Scientist: The target is the purine-binding chemotaxis protein CheW from Mesoaciditogaceae: MTVKAPEKPFEILGLIINDREYAVDIEMVELIVETPEIAKVPNSKDFLKGVMNLRGRIVPVVDTKKLTKSSGKESNPNSNIVITRIEDNEVGFLVDSVTEVMWVKPDEFDTTLKIDGSSYVKGVIMKGNRLLSFLDLAKIVKDEIDSNI

The starting nanobody, numbered sequentially along its chain, is: QVQLQESGGGLVQAGGSLRLSCAASGRNSVMLLNGWFRQAPGKEREFVAAITVSGTTTKYVDSVKGRFTISRDNSKNTVYLEMNSLKPEDTAVYYCGATREKYSDWDDAETYDYWGQGTQVTVSS

Predicted complex (target, then binder):
Amino acid sequence: MTVKAPEKPFEILGLIINDREYAVDIEMVELIVETPEIAKVPNSKDFLKGVMNLRGRIVPVVDTKKLTKSSGKESNPNSNIVITRIEDNEVGFLVDSVTEVMWVKPDEFDTTLKIDGSSYVKGVIMKGNRLLSFLDLAKIVKDEIDSNI
Amino acid sequence: QVQLQESGGGLVQAGGSLRLSCAASGRNSVMLLNGWFRQAPGKEREFVAAITVSGTTTKYVDSVKGRFTISRDNSKNTVYLEMNSLKPEDTAVYYCGATREKYSDWDDAETYDYWGQGTQVTVSS
């Protein structure tokens, strides 16, 4: 399936997952927290790290390392959860760190290039000497969270 | 660990202009909402302006609409307040606030988790 490249500049939040750079659409991001205690869910899929209590709301936490086909590198003890709202779903994404927000021009985004082969990568952002895999958070939520809830 | 530093304050004549800056530094210094507040002597801290991380949404207190512009440069992790047509009643210490959460209550200082030390703006007649 070919993903159409954006026609206008857009902004992303840079992430680190297993020493590789990823990007997500900043407009989906509601909150960034340092990783709290996460309650495991028995018999859940391995991409589901568990749930967290976010101000009285139970928020599922996705382990991005399971979805990005990254090598099983060491965990970052200072990891973050990026809380998103995608339609009516509030979902946290566990990442090793958050780096920066940047503008991405259309000619800096390539939908035909795949670095890590994950079906949840829309394409690659080429920013100077940096390559960032652009994650499709909406697809992750639709395929992995909504179908199970 | 996140630090906010205001700069750009000073003394200016009425009708003049100033540009305030709020630079964020430290690990995990990405903020989703930034705001400017001001506090005049003997008054409570007052909301001035707010901007989301993408810059697509801004809000202003009525008394500064049309005169002040909030903006941001994410490549420098810095938020600006351009103040034009300054009046003596704009005299205050200006504080930048930030949070890693989007809020519908942009004008509520309790929404902001991180604060700078403030920069003095004095507008003479």

Colleague: All structures and outcomes here are computed predictions, untested by experiment.

Scientist: The first candidate is p.Ser54Thr in CDR2, where serine hydrogen-bonds to target Glu27. What happens?

Colleague: Predicted affinity increases, making this the incumbent. Threonine loses that bond and only grazes target Glu11, Ile26 and Glu27, so the contacts don't explain the gain.

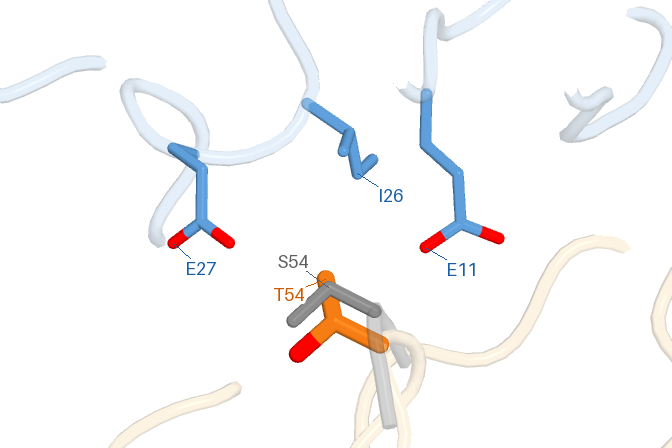
The p.Ser54Thr site, with the old side chain gray, the new one orange, and target Glu11, Ile26 and Glu27 blue. Dashes in these pictures mark polar contacts in a single prediction; the text goes by what most predictions agree on, which may be fewer bonds.

Scientist: What about p.Val30Asp with p.Leu32Asp in CDR1? The valine rests against target Leu13, Val98 and Glu100, the leucine along target Val29 through Ile32.

Colleague: A large predicted loss, with no reliable binding pose. Negative charges probably suit this partly hydrophobic, partly acidic surface poorly.

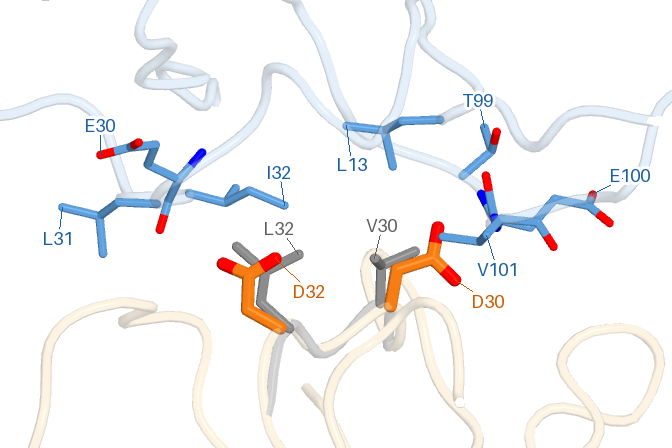
p.Val30Asp and p.Leu32Asp overlaid on the earlier pose, near target Leu13, Leu31, Ile32 and Glu100.

Scientist: And p.Arg27Gln, p.Val30Asn and p.Glu101Gly? Binder Arg27 has no steady contact, Val30 has the packing just described, and CDR3's Glu101 touches target Leu31 and salt-bridges target Arg55.

Colleague: Predicted affinity decreases sharply, and no convincing complex emerges. Losing the valine's nonpolar surface or the salt bridge could each be responsible.

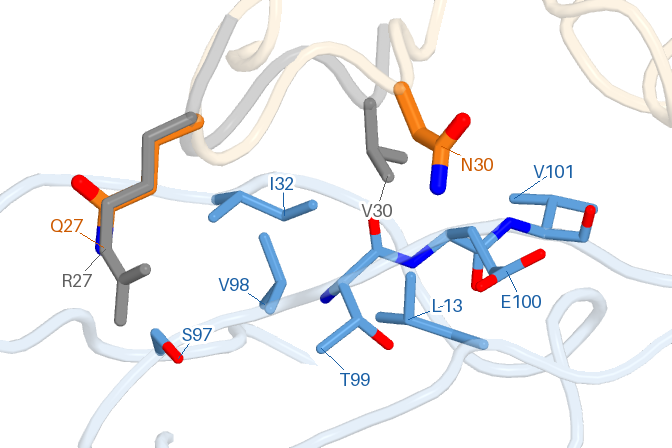
p.Arg27Gln and p.Val30Asn overlaid on the earlier pose, near target Leu13, Val98 and Glu100.

Scientist: Next come p.Arg100His and p.Lys102Arg. The arginine packs and pairs backbones with target Ile32. The lysine does likewise with target Glu30, and hydrogen-bonds to the target backbone at Glu27 and Val29.

Colleague: Predicted affinity is essentially unchanged, so the incumbent stays. Histidine keeps both Ile32 contacts. The new arginine keeps those with Glu30, bonds to the target backbone at Ile26 and Val29, and salt-bridges Glu27, while binder Val30 loses target Val98. The substitutions could be neutral or cancel out.

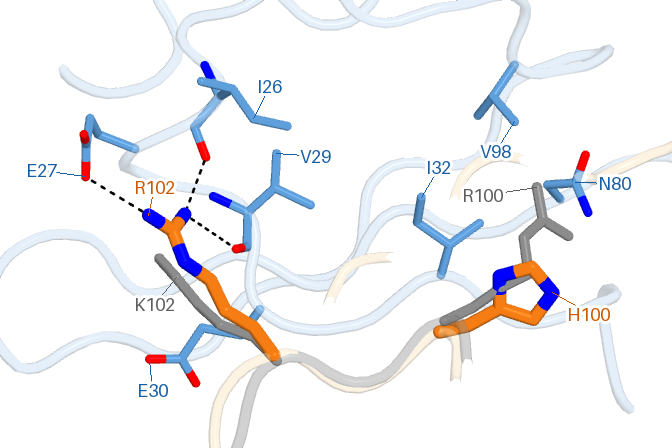
p.Arg100His and p.Lys102Arg with target Ile26, Glu27, Val29, Glu30 and Ile32.

Scientist: Suppose p.Lys102Arg comes instead with p.Glu101Asp, shortening the acid that meets target Leu31 and Arg55?

Colleague: That gives a predicted gain, and both substitutions carry forward. Aspartate keeps both contacts, and binder Arg102 again salt-bridges target Glu27, though binder Leu32 loses target Glu30. Arginine's broad charged tip may help by engaging backbone and acid together, but neither substitution is tested alone.

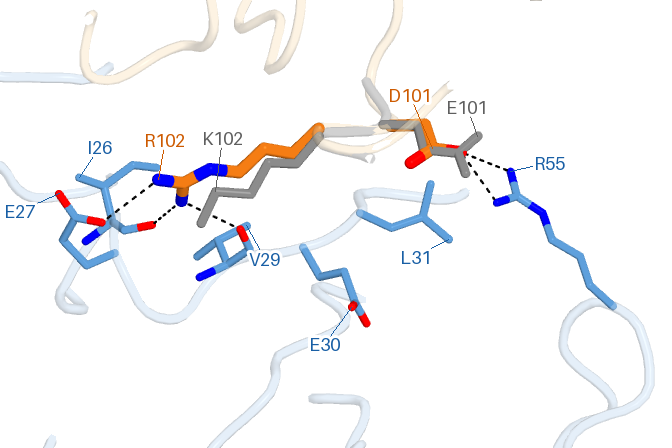
p.Glu101Asp and p.Lys102Arg with target Glu27, Glu30, Leu31 and Arg55.

Scientist: How do p.Asn28Thr and p.Val53Leu fare? The asparagine brushes target Asn80, Ser97 and Val98, and the valine sits against target Ile26 and Val101.

Colleague: They bring a large predicted loss, and the nanobody cannot be placed reliably. Leucine may crowd a spot that fits valine, although threonine could also contribute.

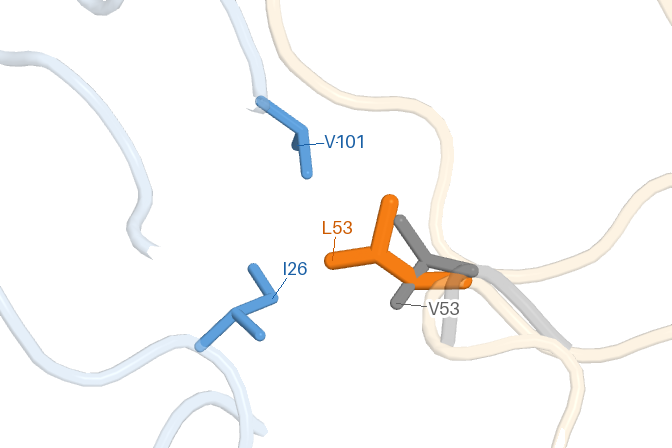
p.Val53Leu overlaid on the earlier pose, beside target Ile26 and Val101.

Scientist: What does p.Arg102Asn do alone? That arginine engages target Ile26, Glu27, Val29 and Glu30.

Colleague: Predicted affinity decreases steeply, leaving no dependable pose. Short, neutral asparagine cannot form the salt bridge and probably cannot reach the same backbone groups.

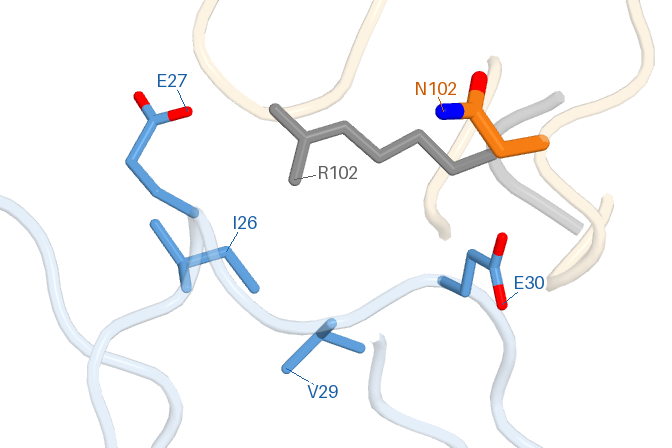
p.Arg102Asn with target Ile26, Glu27, Val29 and Glu30.

Scientist: Consider p.Val30Ile with p.Arg100Asn. The valine contacts target Leu13, Val98 and Glu100, and the arginine target Ile32.

Colleague: The predicted loss is large. Isoleucine trades target Val98 for Thr99, while asparagine keeps the backbone bond and packing with Ile32. Such small contact changes don't account for the drop.

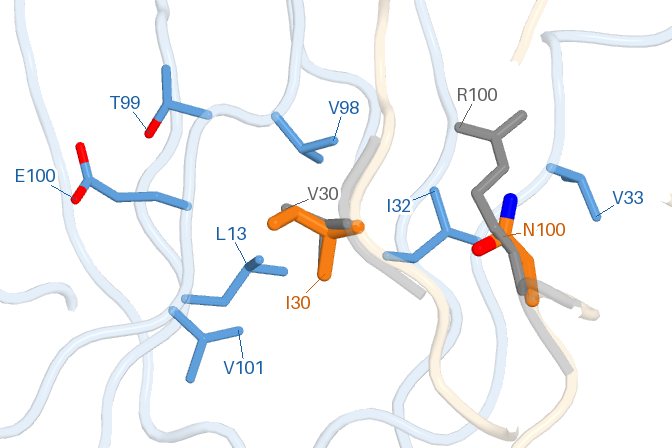
p.Val30Ile and p.Arg100Asn with target Leu13, Ile32, Val98, Thr99 and Glu100.

Scientist: Then p.Asn28Asp and p.Asn34Thr? Binder Asn28 only skims target Asn80, Ser97 and Val98, and binder Asn34 has no stable contact.

Colleague: Predicted affinity increases, and this becomes the incumbent. Aspartate hydrogen-bonds to target Asn80 and the Val98 backbone, and packs against Ser97 and Val98. Framework Arg72 also gains a salt bridge to target Glu11. The carboxylate plausibly anchors CDR1 by accepting hydrogen bonds, though the threonine, still without steady contact, might help indirectly.

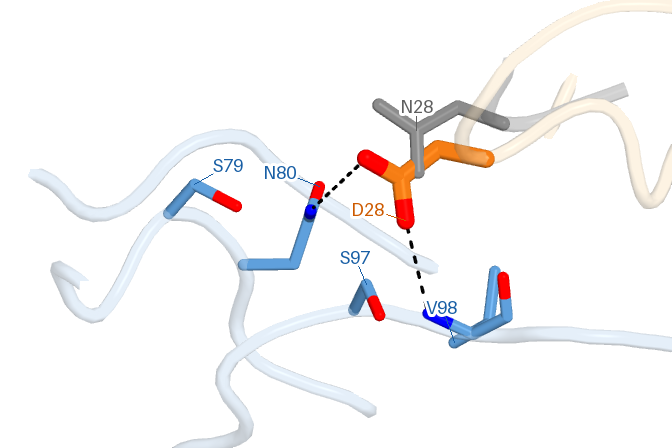
p.Asn28Asp with target Ser79, Asn80, Ser97 and Val98.

Scientist: Now take p.Asp28Leu, p.Thr54Val and p.Arg100Met. The aspartate makes those bonds, the threonine now leans on target Ile26, and the arginine bonds to target Asn80 as well as Ile32.

Colleague: A large predicted loss follows, without a trustworthy pose. All three replacements are nonpolar, and removing both hydrogen bonds to target Asn80 is one plausible cause.

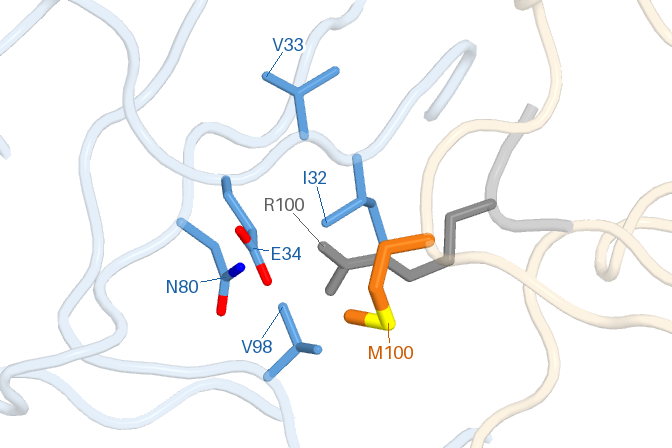
p.Arg100Met with target Ile32, Glu34 and Asn80.

Scientist: What of p.Leu32Arg, p.Arg102Ala and p.Tyr103Phe? On the target, the leucine touches Leu31 and Ile32, the arginine holds Ile26, Glu27, Val29 and Glu30, and the tyrosine meets Glu30.

Colleague: Predicted affinity decreases greatly, and the binding arrangement is uncertain. Likely contributors are the loss of arginine's side-chain bonds at position 102 and a charge pushed against hydrophobic residues at position 32.

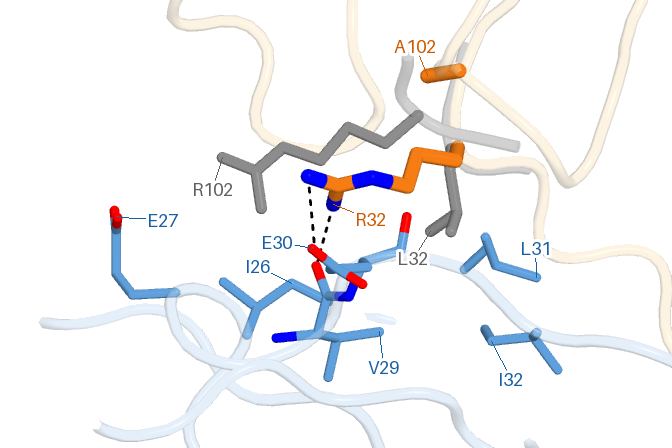
p.Leu32Arg and p.Arg102Ala with target Glu27, Glu30, Leu31 and Ile32.

Scientist: And p.Leu32Phe with p.Arg102Asp, starting from those same contacts?

Colleague: This is also a large predicted loss with no credible pose. Aspartate probably repels target Glu27 and Glu30, and phenylalanine may be too bulky.

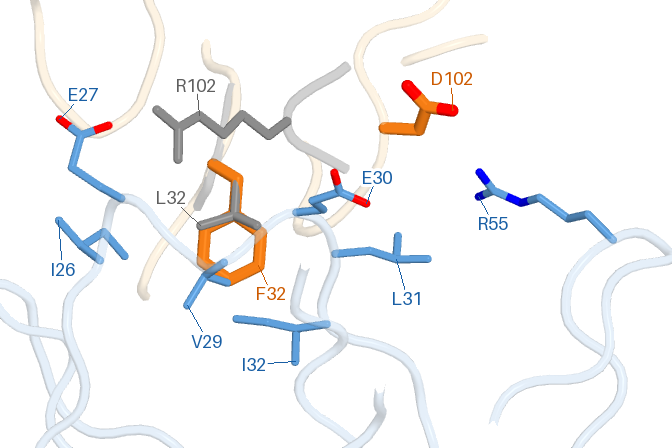
p.Leu32Phe and p.Arg102Asp overlaid on the earlier pose, near target Glu27, Glu30, Leu31 and Ile32.

Scientist: Another candidate pairs p.Leu32Met with p.Thr54Gln. The leucine lies against target Leu31 and Ile32, the threonine against target Ile26.

Colleague: Predicted affinity decreases markedly. Methionine touches only target Val29, while glutamine bonds to the target's Ile26 backbone and packs against Ile26 and Glu27. Binder Asp28 loses both hydrogen bonds, and binder Arg100 its bond to target Asn80. The longer side chains may shift the nanobody enough to break distant contacts.

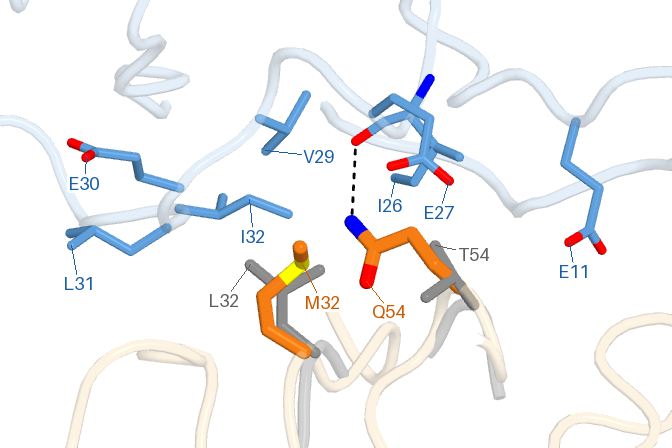
p.Leu32Met and p.Thr54Gln with target Ile26, Glu27, Val29, Leu31 and Ile32.

Scientist: How about p.Thr56Lys, p.Ser104Ala and p.Trp106Ser? The threonine just reaches target Glu27, and the other two lack steady contacts.

Colleague: There is a predicted gain, and all three join the incumbent. Lysine packs against target Glu27 and salt-bridges it, and binder Leu32 regains target Val29. The added charge pair is the likeliest explanation, but the alanine and serine, though still without steady contacts, could affect CDR3's shape.

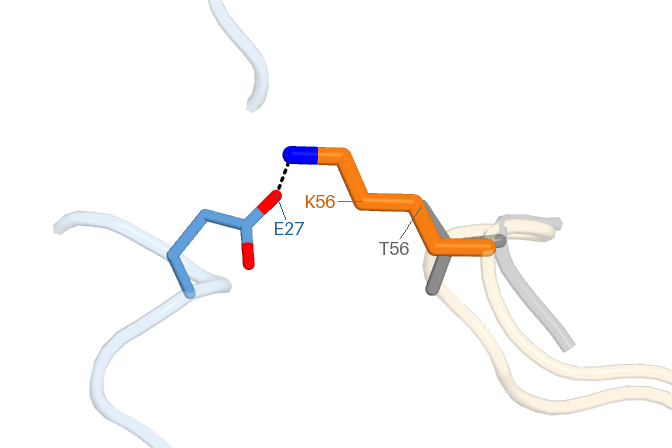
p.Thr56Lys with target Glu27.

Scientist: What happens with p.Arg100Trp, replacing the arginine that contacts target Ile32 and hydrogen-bonds to Asn80?

Colleague: It produces a large predicted loss. Tryptophan keeps the Ile32 contacts but merely rests against Asn80. Binder Asp28 loses its bond to target Asn80 and its packing with Ser97, and binder Leu32 loses target Val29. The bulky ring seems to disrupt the polar network around Asn80.

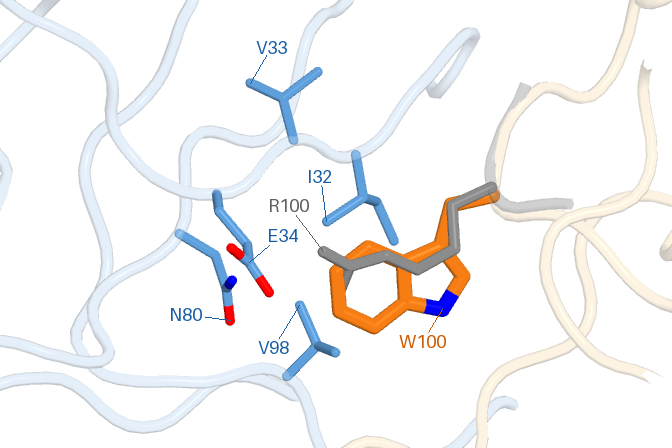
p.Arg100Trp with target Ile32, Glu34, Asn80 and Val98.

Scientist: And p.Thr54Ser with p.Arg100Asn? The threonine touches target Ile26, the arginine target Ile32 and Asn80.

Colleague: Predicted affinity decreases substantially. Serine only grazes target Glu11 and Glu27, and asparagine keeps target Ile32 but misses Asn80. Binder Asp28 again loses its Asn80 bond and Ser97 packing, although binder Arg27 gains a bond to the target's Asn78 backbone. Weakening the Asn80 network may matter, as may undoing the favorable threonine.

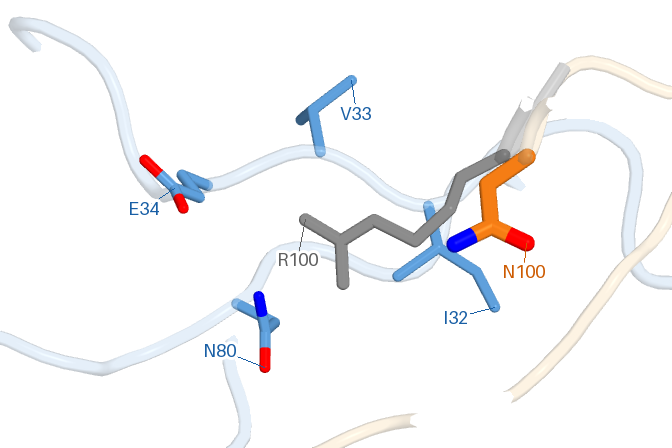
p.Arg100Asn with target Ile32, Val33, Glu34 and Asn80.

Scientist: What about p.Asp28Ile with p.Asp101Asn? The first aspartate engages target Asn80, Ser97 and Val98, the second target Leu31 and Arg55.

Colleague: The result is a large predicted loss. Isoleucine retains only packing with target Val98, and asparagine keeps target Leu31 but loses the salt bridge. Binder Arg100 also loses its bond to target Asn80. Either missing carboxylate could explain the drop.

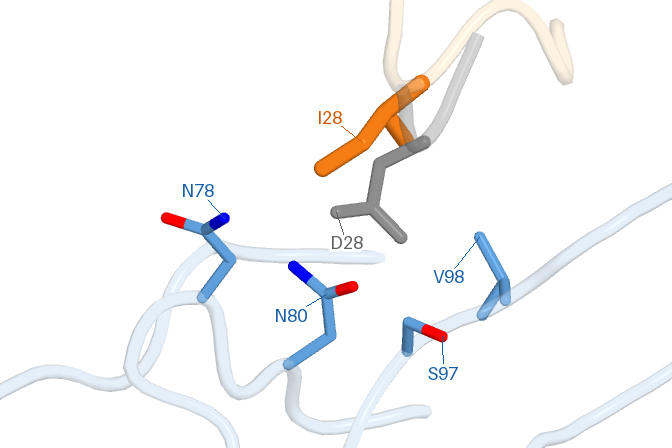
p.Asp28Ile with target Asn78, Asn80, Ser97 and Val98.

Scientist: Which design is best overall?

Colleague: The incumbent carrying p.Asn28Asp, p.Asn34Thr, p.Ser54Thr, p.Thr56Lys, p.Glu101Asp, p.Lys102Arg, p.Ser104Ala and p.Trp106Ser, a large predicted gain over the start, with a confidently modelled interface. Its sequence is: QVQLQESGGGLVQAGGSLRLSCAASGRDSVMLLTGWFRQAPGKEREFVAAITVTGKTTKYVDSVKGRFTISRDNSKNTVYLEMNSLKPEDTAVYYCGATRDRYADSDDAETYDYWGQGTQVTVSS

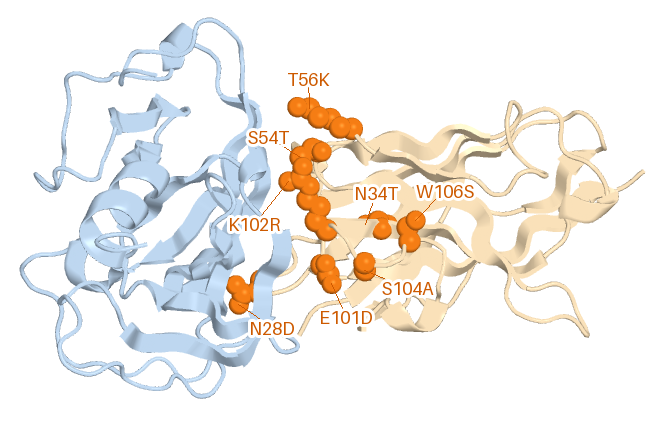
The whole final complex, with the target pale blue, the binder pale orange and side chains that differ from the start as orange spheres.

Scientist: So what does this target want from a binder?

Colleague: The predictions favor a CDR3 whose positions 100 and 102 pair backbones with target Ile32 and Glu30, surrounded by complementary charges. Binder Arg102 and Lys56 face target Glu27, and an acid at binder position 101 faces target Arg55. They also favor hydrogen bonds from binder Asp28 and Arg100 to target Asn80, although histidine at 100 is tolerated alongside Arg102 before that network appears.

For packing, they favor modest side chains: binder Val30 against target Leu13 and Val98, binder Leu32 against target Val29, Leu31 and Ile32, and binder Val53 and Thr54 against target Ile26.

The clearest things to avoid are asparagine at binder position 102 and tryptophan at 100, each a large predicted loss alone. Combined substitutions also argue, less directly, against alanine or an acid at 102, hydrophobic residues at 28, neutral ones at 101, and added charge or bulk at the packing positions.